# Mutating a minibinder against an Lsr2-like protein

The target is an Lsr2-like protein from Streptosporangiales.

Target sequence: MATKVVLVDDIDGHEGEDVAKRDFEVAGAQFTIDLGDANYKKLTEVLEALAPYLEKATTVKRATRARKSADAAPRLRGYSNTDVRQWAQAQGIELSERGKIPDEVYEQFIAAHPDAKPEG

Starting binder: SSPFQRVIDEIRAIIDNGDDMTKEPWENLKMLAIFARPAMRRARASRRHRRMIERLIREAERKIAAQ

Structure prediction before any mutation:
């Protein structure tokens, strides 16, 4: 008698013979997830629907990266100004793509990162 | 950068460039982030990265509600 492994859908928690390990890729990163047929179909549809936006976002990121290649000296030990901007954007803080990062943003970053120390 | 940061950055870029998106692309972005949660946990993403994905879900929800 063969061994049977029963998997649980990671999204809705159901068990079923349709639940299997699925692979997917986002931004060059590979992931696995256990999904039934319905949720796997949904994942595929979501990725297809977002493909034009993911392609556009990659182009903007590449252009921004090229412009930032001459980044200013870091104000914090162990973190670049790019790290602080990315963190701020993830927090929903609006920053220009150019210019100085406001001091209050650095202060919020330091509060969230106990290992960050100001230079000087 | 880490694979988790790349995913977060990609979603963030869509949000930042999505002023003219309708409700349906925002729903799809929310769903991508929802699928990313268990995938990131399975791949042992840091608590920081997992919190970042949760914030992105909330932002997408706000955009959907604003439609």
């Amino acid at each position: 008698m063969a061994t049977k492994v029963v998997l649980v859908d990671d999204i809705d928690g159901h068990e079923g013979e349709d639940v299997a390990k699925r692979d997917f890729e986002v931004a060059g990163a590979q992931f696995t997830i256990d999904l039934g047929d319905a949720n796997y179909k949904k994942l595929t549809e979501v990725l297809e629907a977002l493909a034009p936006y993911l392609e556009k976002a990659t182009t903007v990121k590449r252009a921004t990266r090229a412009r930032k290649s001459a980044d200013a000296a870091p104000r914090l030990r162990g973190y670049s100004n790019t790290d602080v901007r990315q963190w701020a954007q993830a927090q929903g803080i609006e920053l220009s793509e150019r210019g100085k990062i406001p001091d209050e943003v650095y202060e919020q970053f330091i509060a969230a990162h106990p290992d960050a120390k100001p230079e000087g | 950068s880490s694979p988790f940061q790349r995913v977060i950055d990609e979603i963030r870029a869509i949000i930042d460039n999505g002023d003219d998106m309708t409700k349906e692309p925002w729903e799809n972005l929310k769903m991508l982030a929802i699928f990313a949660r268990p995938a990131m946990r399975r791949a042992r993403a840091s608590r920081r990265h997992r919190r970042m994905i949760e914030r992105l879900i909330r932002e997408a929800e706000r955009k959907i509600a604003a439609q």

All structures and outcomes here are computed predictions, not measurements.

## 1. R42V

Q: Suppose we introduce R42V in the binder's helix 2. What happens to binding?

A: Predicted binding drops sharply. Binder R42 forms salt bridges with target D10 and D34 and rests against T32. With valine, the binder cannot be placed reliably, plausibly because a short, nonpolar side chain offers these acids nothing. The starting design remains the parent, the best so far.

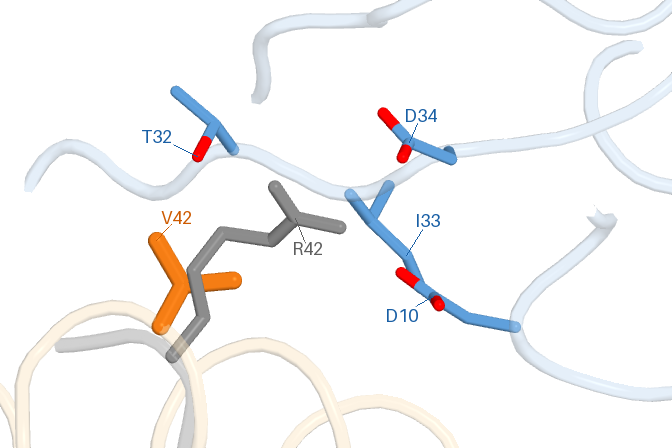
R42V is overlaid on the parent's pose, with the old side chain gray, the new one orange, and target D10, T32, I33 and D34 blue. Each close-up shows one of several predicted models, with close polar atoms joined by dashes; the description keeps to bonds found in a majority of the models.

## 2. L29Y

Q: How should L29Y, in helix 2, compare with the parent?

A: Binding is predicted to suffer. Tyrosine touches target L50 as leucine does, but binder I14 loses its contact with target Y53. The larger ring may disturb the neighboring packing.

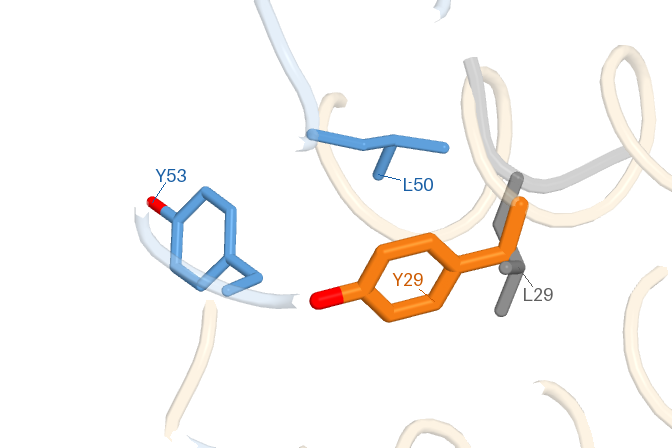
L29Y is shown with target L50 and Y53.

## 3. P25Y

Q: What do we expect from P25Y, early in helix 2?

A: Predicted binding is about unchanged. Proline and tyrosine both lie against target Y53, so the aromatic ring fits but finds no new partner. The parent keeps proline.

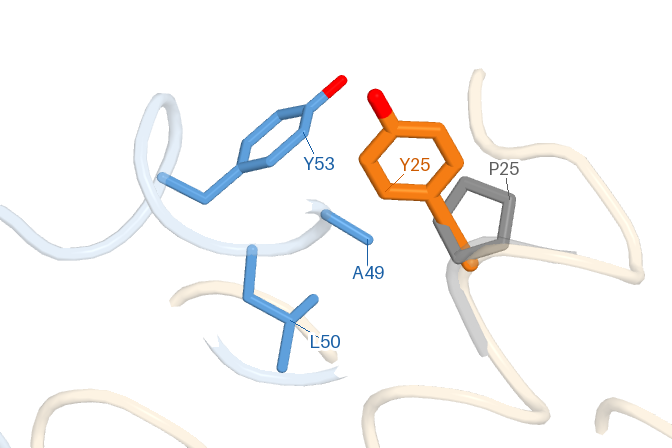
P25Y is shown with target A49, L50 and Y53.

## 4. F35L

Q: True or false: F35L, in helix 2, strengthens binding?

A: False; modelled binding is far weaker. Binder F35 nestles among target I11, L35, N39, K42 and L43, whereas leucine reaches only I11 and L43. Being hydrophobic is apparently not enough to fill this pocket.

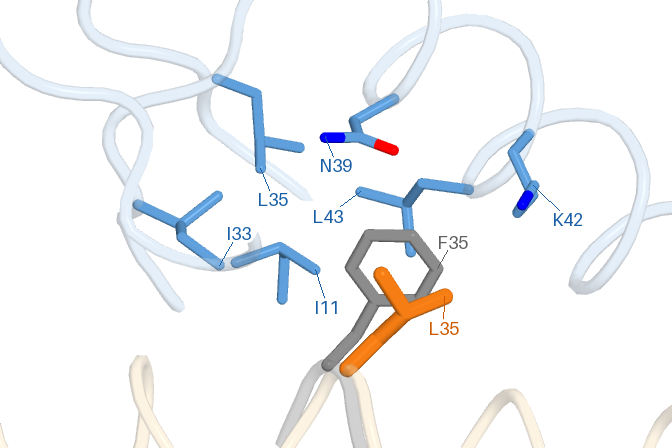
F35L is shown with target I11, I33, L35, N39, K42 and L43.

## 5. F4L

Q: Does F4L, in helix 1, make a stronger binder than the parent, or a weaker one?

A: A weaker one, by prediction. Leucine still meets target F31, but may be a poorer partner for that ring than another aromatic. Elsewhere, binder E10 loses target L54, and binder R42 moves its packing from target T32 to D34.

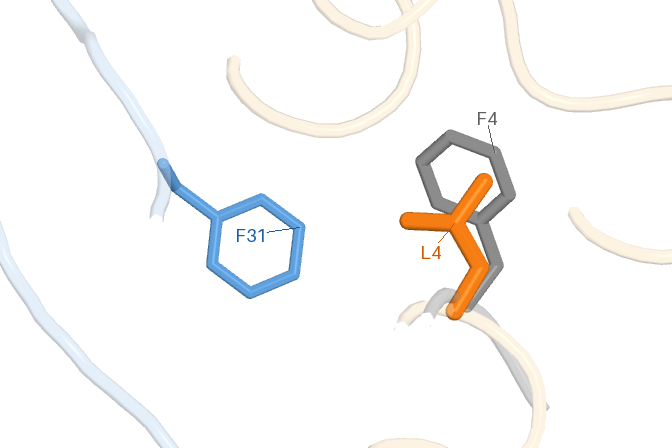
F4L is shown with target F31.

## 6. L29W

Q: Would L29W, in helix 2, improve, impair or maintain binding?

A: It is expected to impair it. Tryptophan keeps target L50 and adds Y53 and L54, while binder I14 gains target A57 and binder E10 loses target L54. Wider contact need not mean a better fit: both aromatic replacements fall short, suggesting that leucine's size suits this spot.

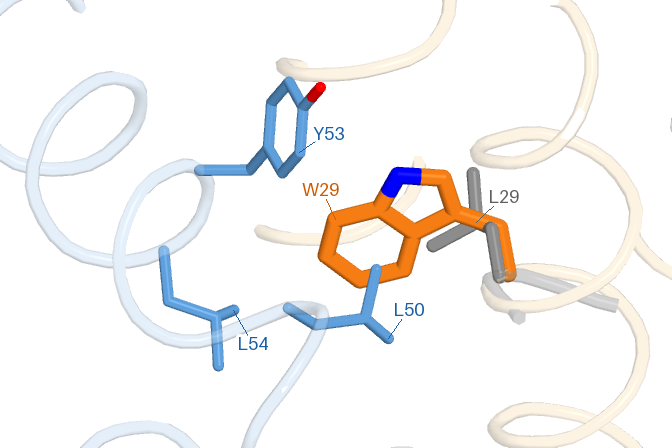
L29W is shown with target L50, Y53 and L54.

## 7. N28D

Q: If we put N28D into helix 2, what happens to binding?

A: Computed binding stays put. Aspartate is shaped much like asparagine and also leans on target L50, with no evident cost from its charge. The parent keeps N28.

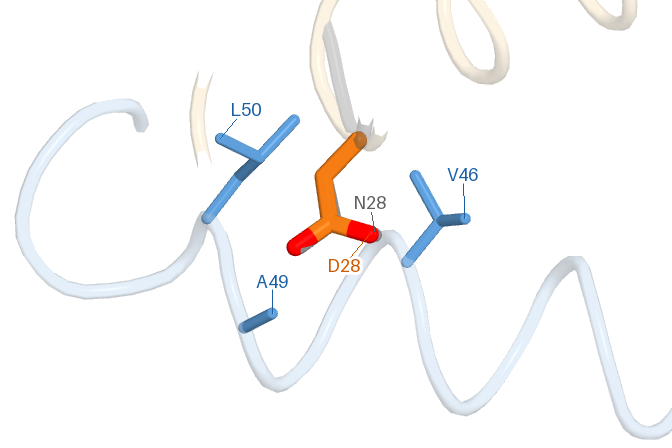
N28D is shown with target V46, A49 and L50, with the parent overlaid on the new pose.

## 8. F35I

Q: Where should F35I stand relative to the parent?

A: Below it in predicted binding. Like leucine, isoleucine holds target I11 and L43 but gives up L35, N39 and K42. The pocket again seems to prefer the reach of a broad ring.

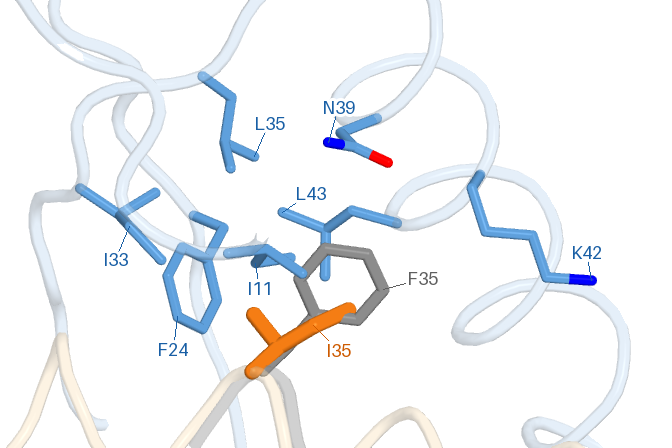
F35I is shown with target residues including I11, L35, N39, K42 and L43.

## 9. R12T

Q: What is the expected outcome of R12T, in helix 1?

A: Probably no change in modelled binding. Neither arginine nor threonine makes a lasting contact with the target here, and the mutation is not kept.

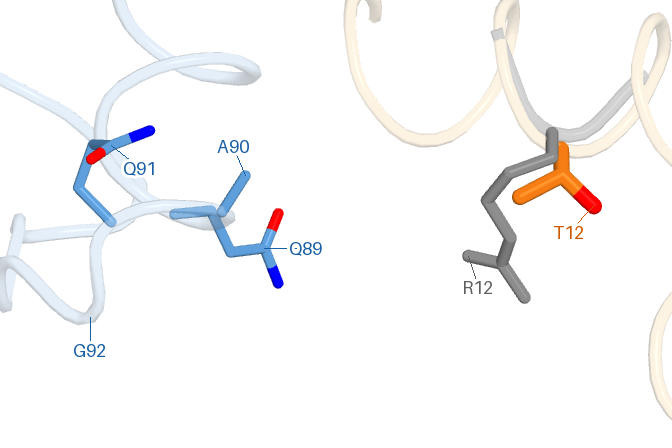
R12T is shown with target Q89, A90, Q91 and G92.

## 10. R42H

Q: True or false: R42H tightens binding?

A: False; predicted binding is essentially unchanged. Arginine's salt bridges to target D10 and D34 give way to a histidine that touches and hydrogen-bonds to D10, and binder A13 gains target K61. Set beside valine, this suggests that a polar partner for D10 can suffice without the salt bridges. The parent keeps R42.

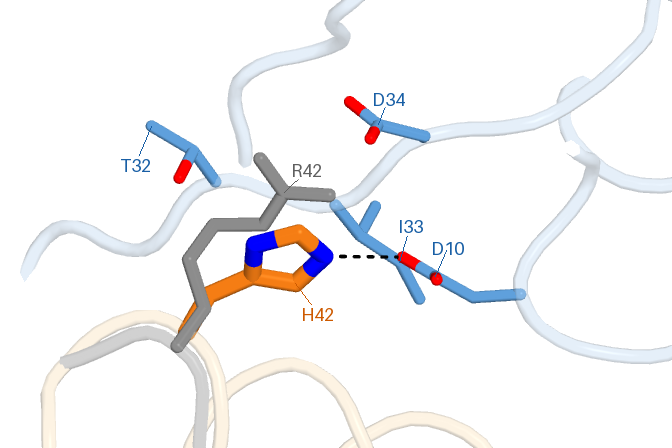
R42H is shown with target D10, T32, I33 and D34.

## 11. R12S

Q: Is the R12S candidate a stronger binder or a weaker one?

A: Neither; it is predicted to match the parent, which stays. Serine, like arginine and threonine, has no steady partner on the target, so this position appears tolerant.

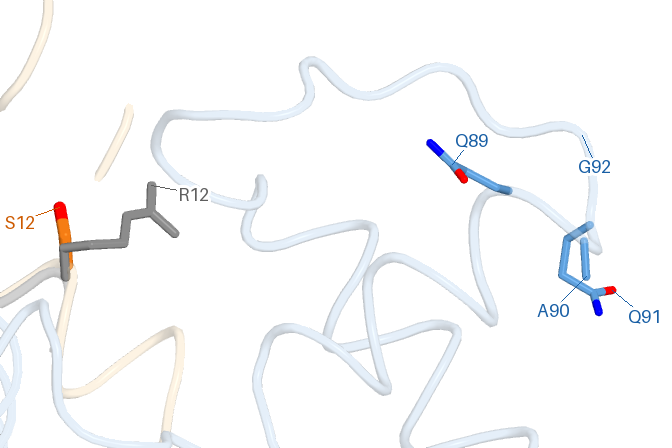
R12S is shown with target Q89, A90, Q91 and G92.

## 12. D9Y

Q: Does D9Y, in helix 1, improve, impair or maintain binding?

A: It is expected to maintain it. Binder D9 only grazes target K61, and tyrosine finds no stable contact. The binder does shift: its I14 gains target A57 and its I15 gains Y53, while its R6 loses a hydrogen bond to the target A27 backbone, its V7 leaves target F31 and its E10 leaves target L54. These changes may cancel, and the parent stands.

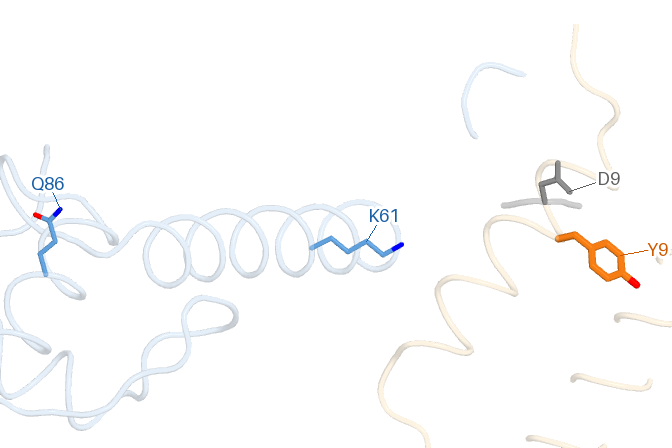
D9Y is shown with target K61 and Q86.

## 13. R48M

Q: Say we make R48M, in helix 3. What happens to binding?

A: Predicted binding holds level. Neither side chain engages the target steadily, which probably explains why removing the charge matters little. R48 stays.

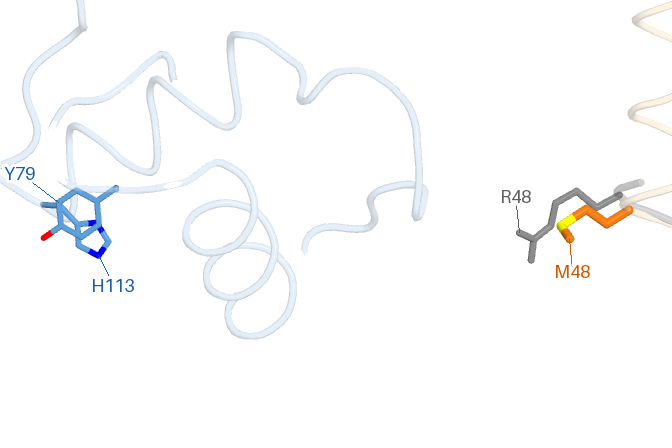
R48M is shown with target Y79 and H113.

## 14. A36L

Q: How should A36L, in helix 2, fare against the parent?

A: Binding is predicted to improve. Alanine makes no steady contact, whereas leucine reaches target F24 and F31, probably filling spare hydrophobic space beside those rings. The pose adjusts, with binder E10 leaving target L54 and binder R42 leaving target T32. This candidate becomes the parent.

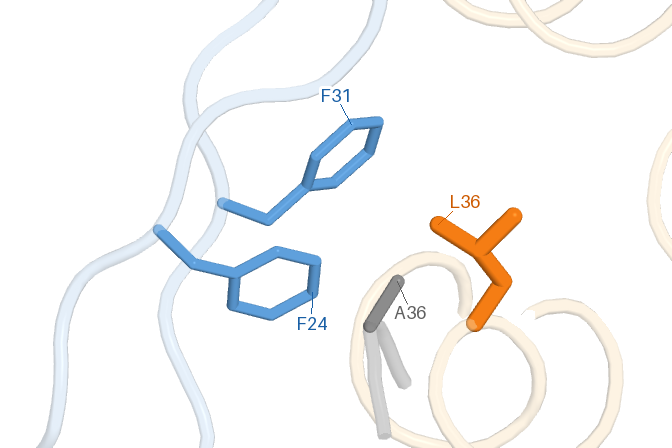
A36L is shown with target F24 and F31.

## 15. R42K

Q: What do we expect when R42K is added to A36L?

A: About the same computed binding. Lysine preserves the salt bridges to target D10 and D34 and also touches I33. Either positive side chain seems to suit the acidic patch, and the parent retains arginine.

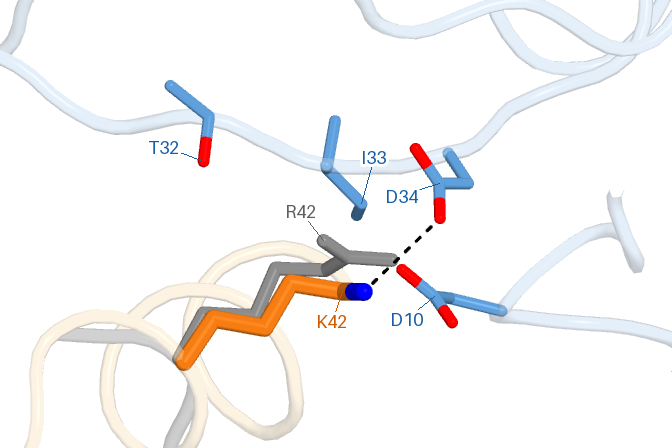
R42K is shown with target D10, T32, I33 and D34.

## 16. F35N

Q: True or false: F35N strengthens binding?

A: False; predicted binding is much weaker. Where phenylalanine sits among target I11, L35, N39, K42 and L43, asparagine yields no trustworthy bound arrangement. A small polar amide presumably cannot replace the ring in a largely hydrophobic pocket.

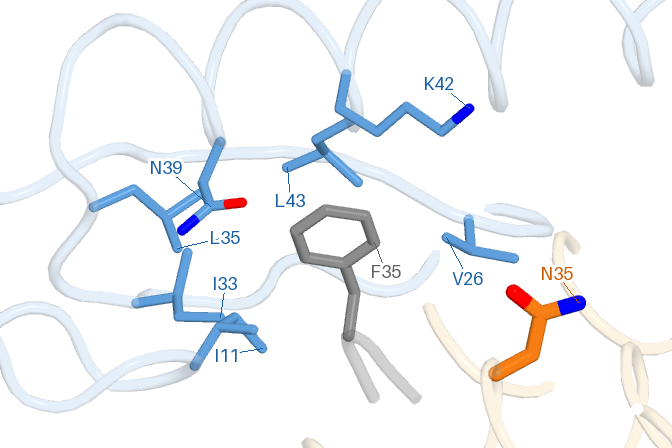
F35N is overlaid on the parent's pose, with target residues including I11, L35, N39, K42 and L43.

## 17. P3E

Q: Does P3E, at the start of helix 1, give a stronger binder or a weaker one?

A: Neither; modelled binding is equivalent. Proline just brushes target A29, while glutamate settles against it, and a shift in pose brings binder M40 onto target F31. These contacts bring no clear benefit, so P3 stays.

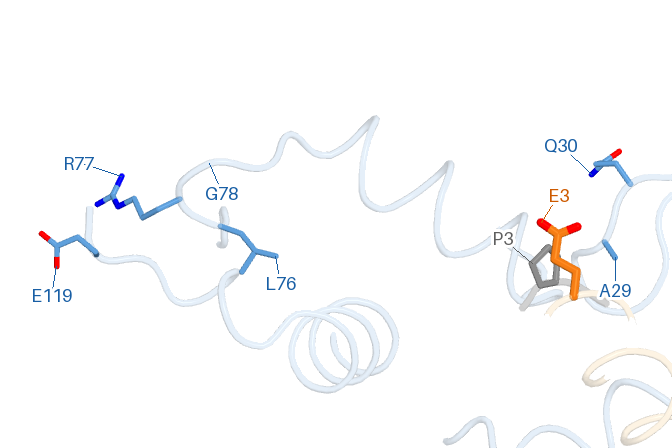
P3E is shown with target residues including A29 and Q30.

## 18. R48D

Q: Would R48D improve, impair or maintain binding?

A: It is predicted to maintain it. Aspartate, like arginine, has no persistent target contact from this helix 3 position, so even reversing the charge appears harmless. The parent is unchanged.

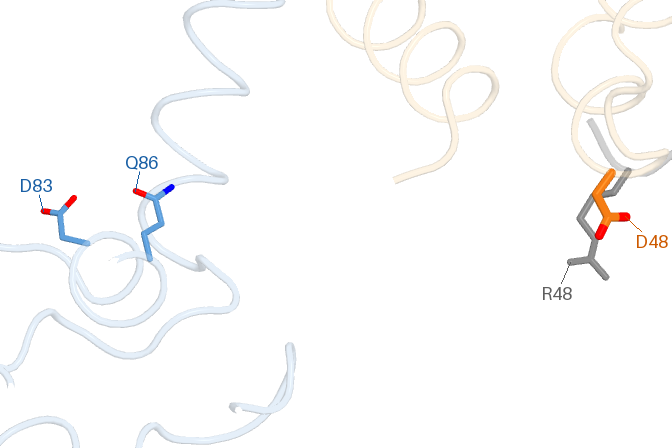
R48D is shown with target D83 and Q86.

## 19. E10T

Q: Suppose we introduce E10T in helix 1. What happens to binding?

A: Predicted binding increases. In the parent, binder E10 rests against target A27 and K61. Threonine keeps the A27 contact and hydrogen-bonds to K61, so a short hydroxyl side chain may be better placed here than a long, flexible acid. The mutation is kept.

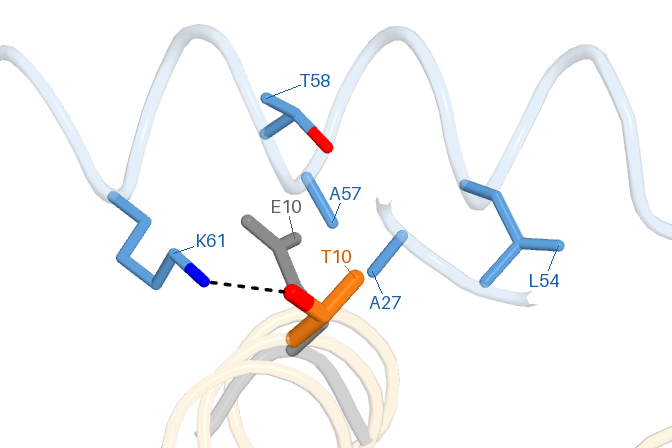
E10T is shown with target A27, L54, A57, T58 and K61.

## What this target wants

The best design overall combines A36L and E10T. It is predicted to bind far better than the starting binder, with a confidently modelled interface.

Final binder: SSPFQRVIDTIRAIIDNGDDMTKEPWENLKMLAIFLRPAMRRARASRRHRRMIERLIREAERKIAAQ

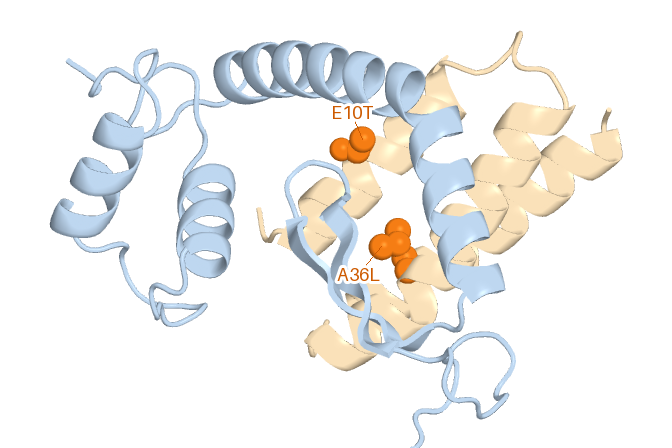
The final complex shows the target in pale blue and the binder in pale orange, with the A36L and E10T side chains as orange spheres.

The predictions favor a hydrophobic face on binder helix 2, anchored by phenylalanine at 35 in the pocket around target I11 and L43. They prefer leucine at binder position 36, against target F24 and F31, and leucine at 29, against target L50. Binder position 42 needs a partner for the acidic patch at target D10 and D34, with arginine, lysine and histidine faring alike.

On helix 1, they favor phenylalanine at 4 against target F31 and threonine at 10, hydrogen-bonded to target K61. Binder V7, I14, M31, L32, P38 and A39 also line the interface, though no candidate tests them. The mutations tried at binder positions 3, 9, 12, 25, 28 and 48 make little predicted difference.

The predictions argue against smaller aliphatic or polar side chains at binder position 35, bulky aromatics at 29, leucine at 4 and valine at 42.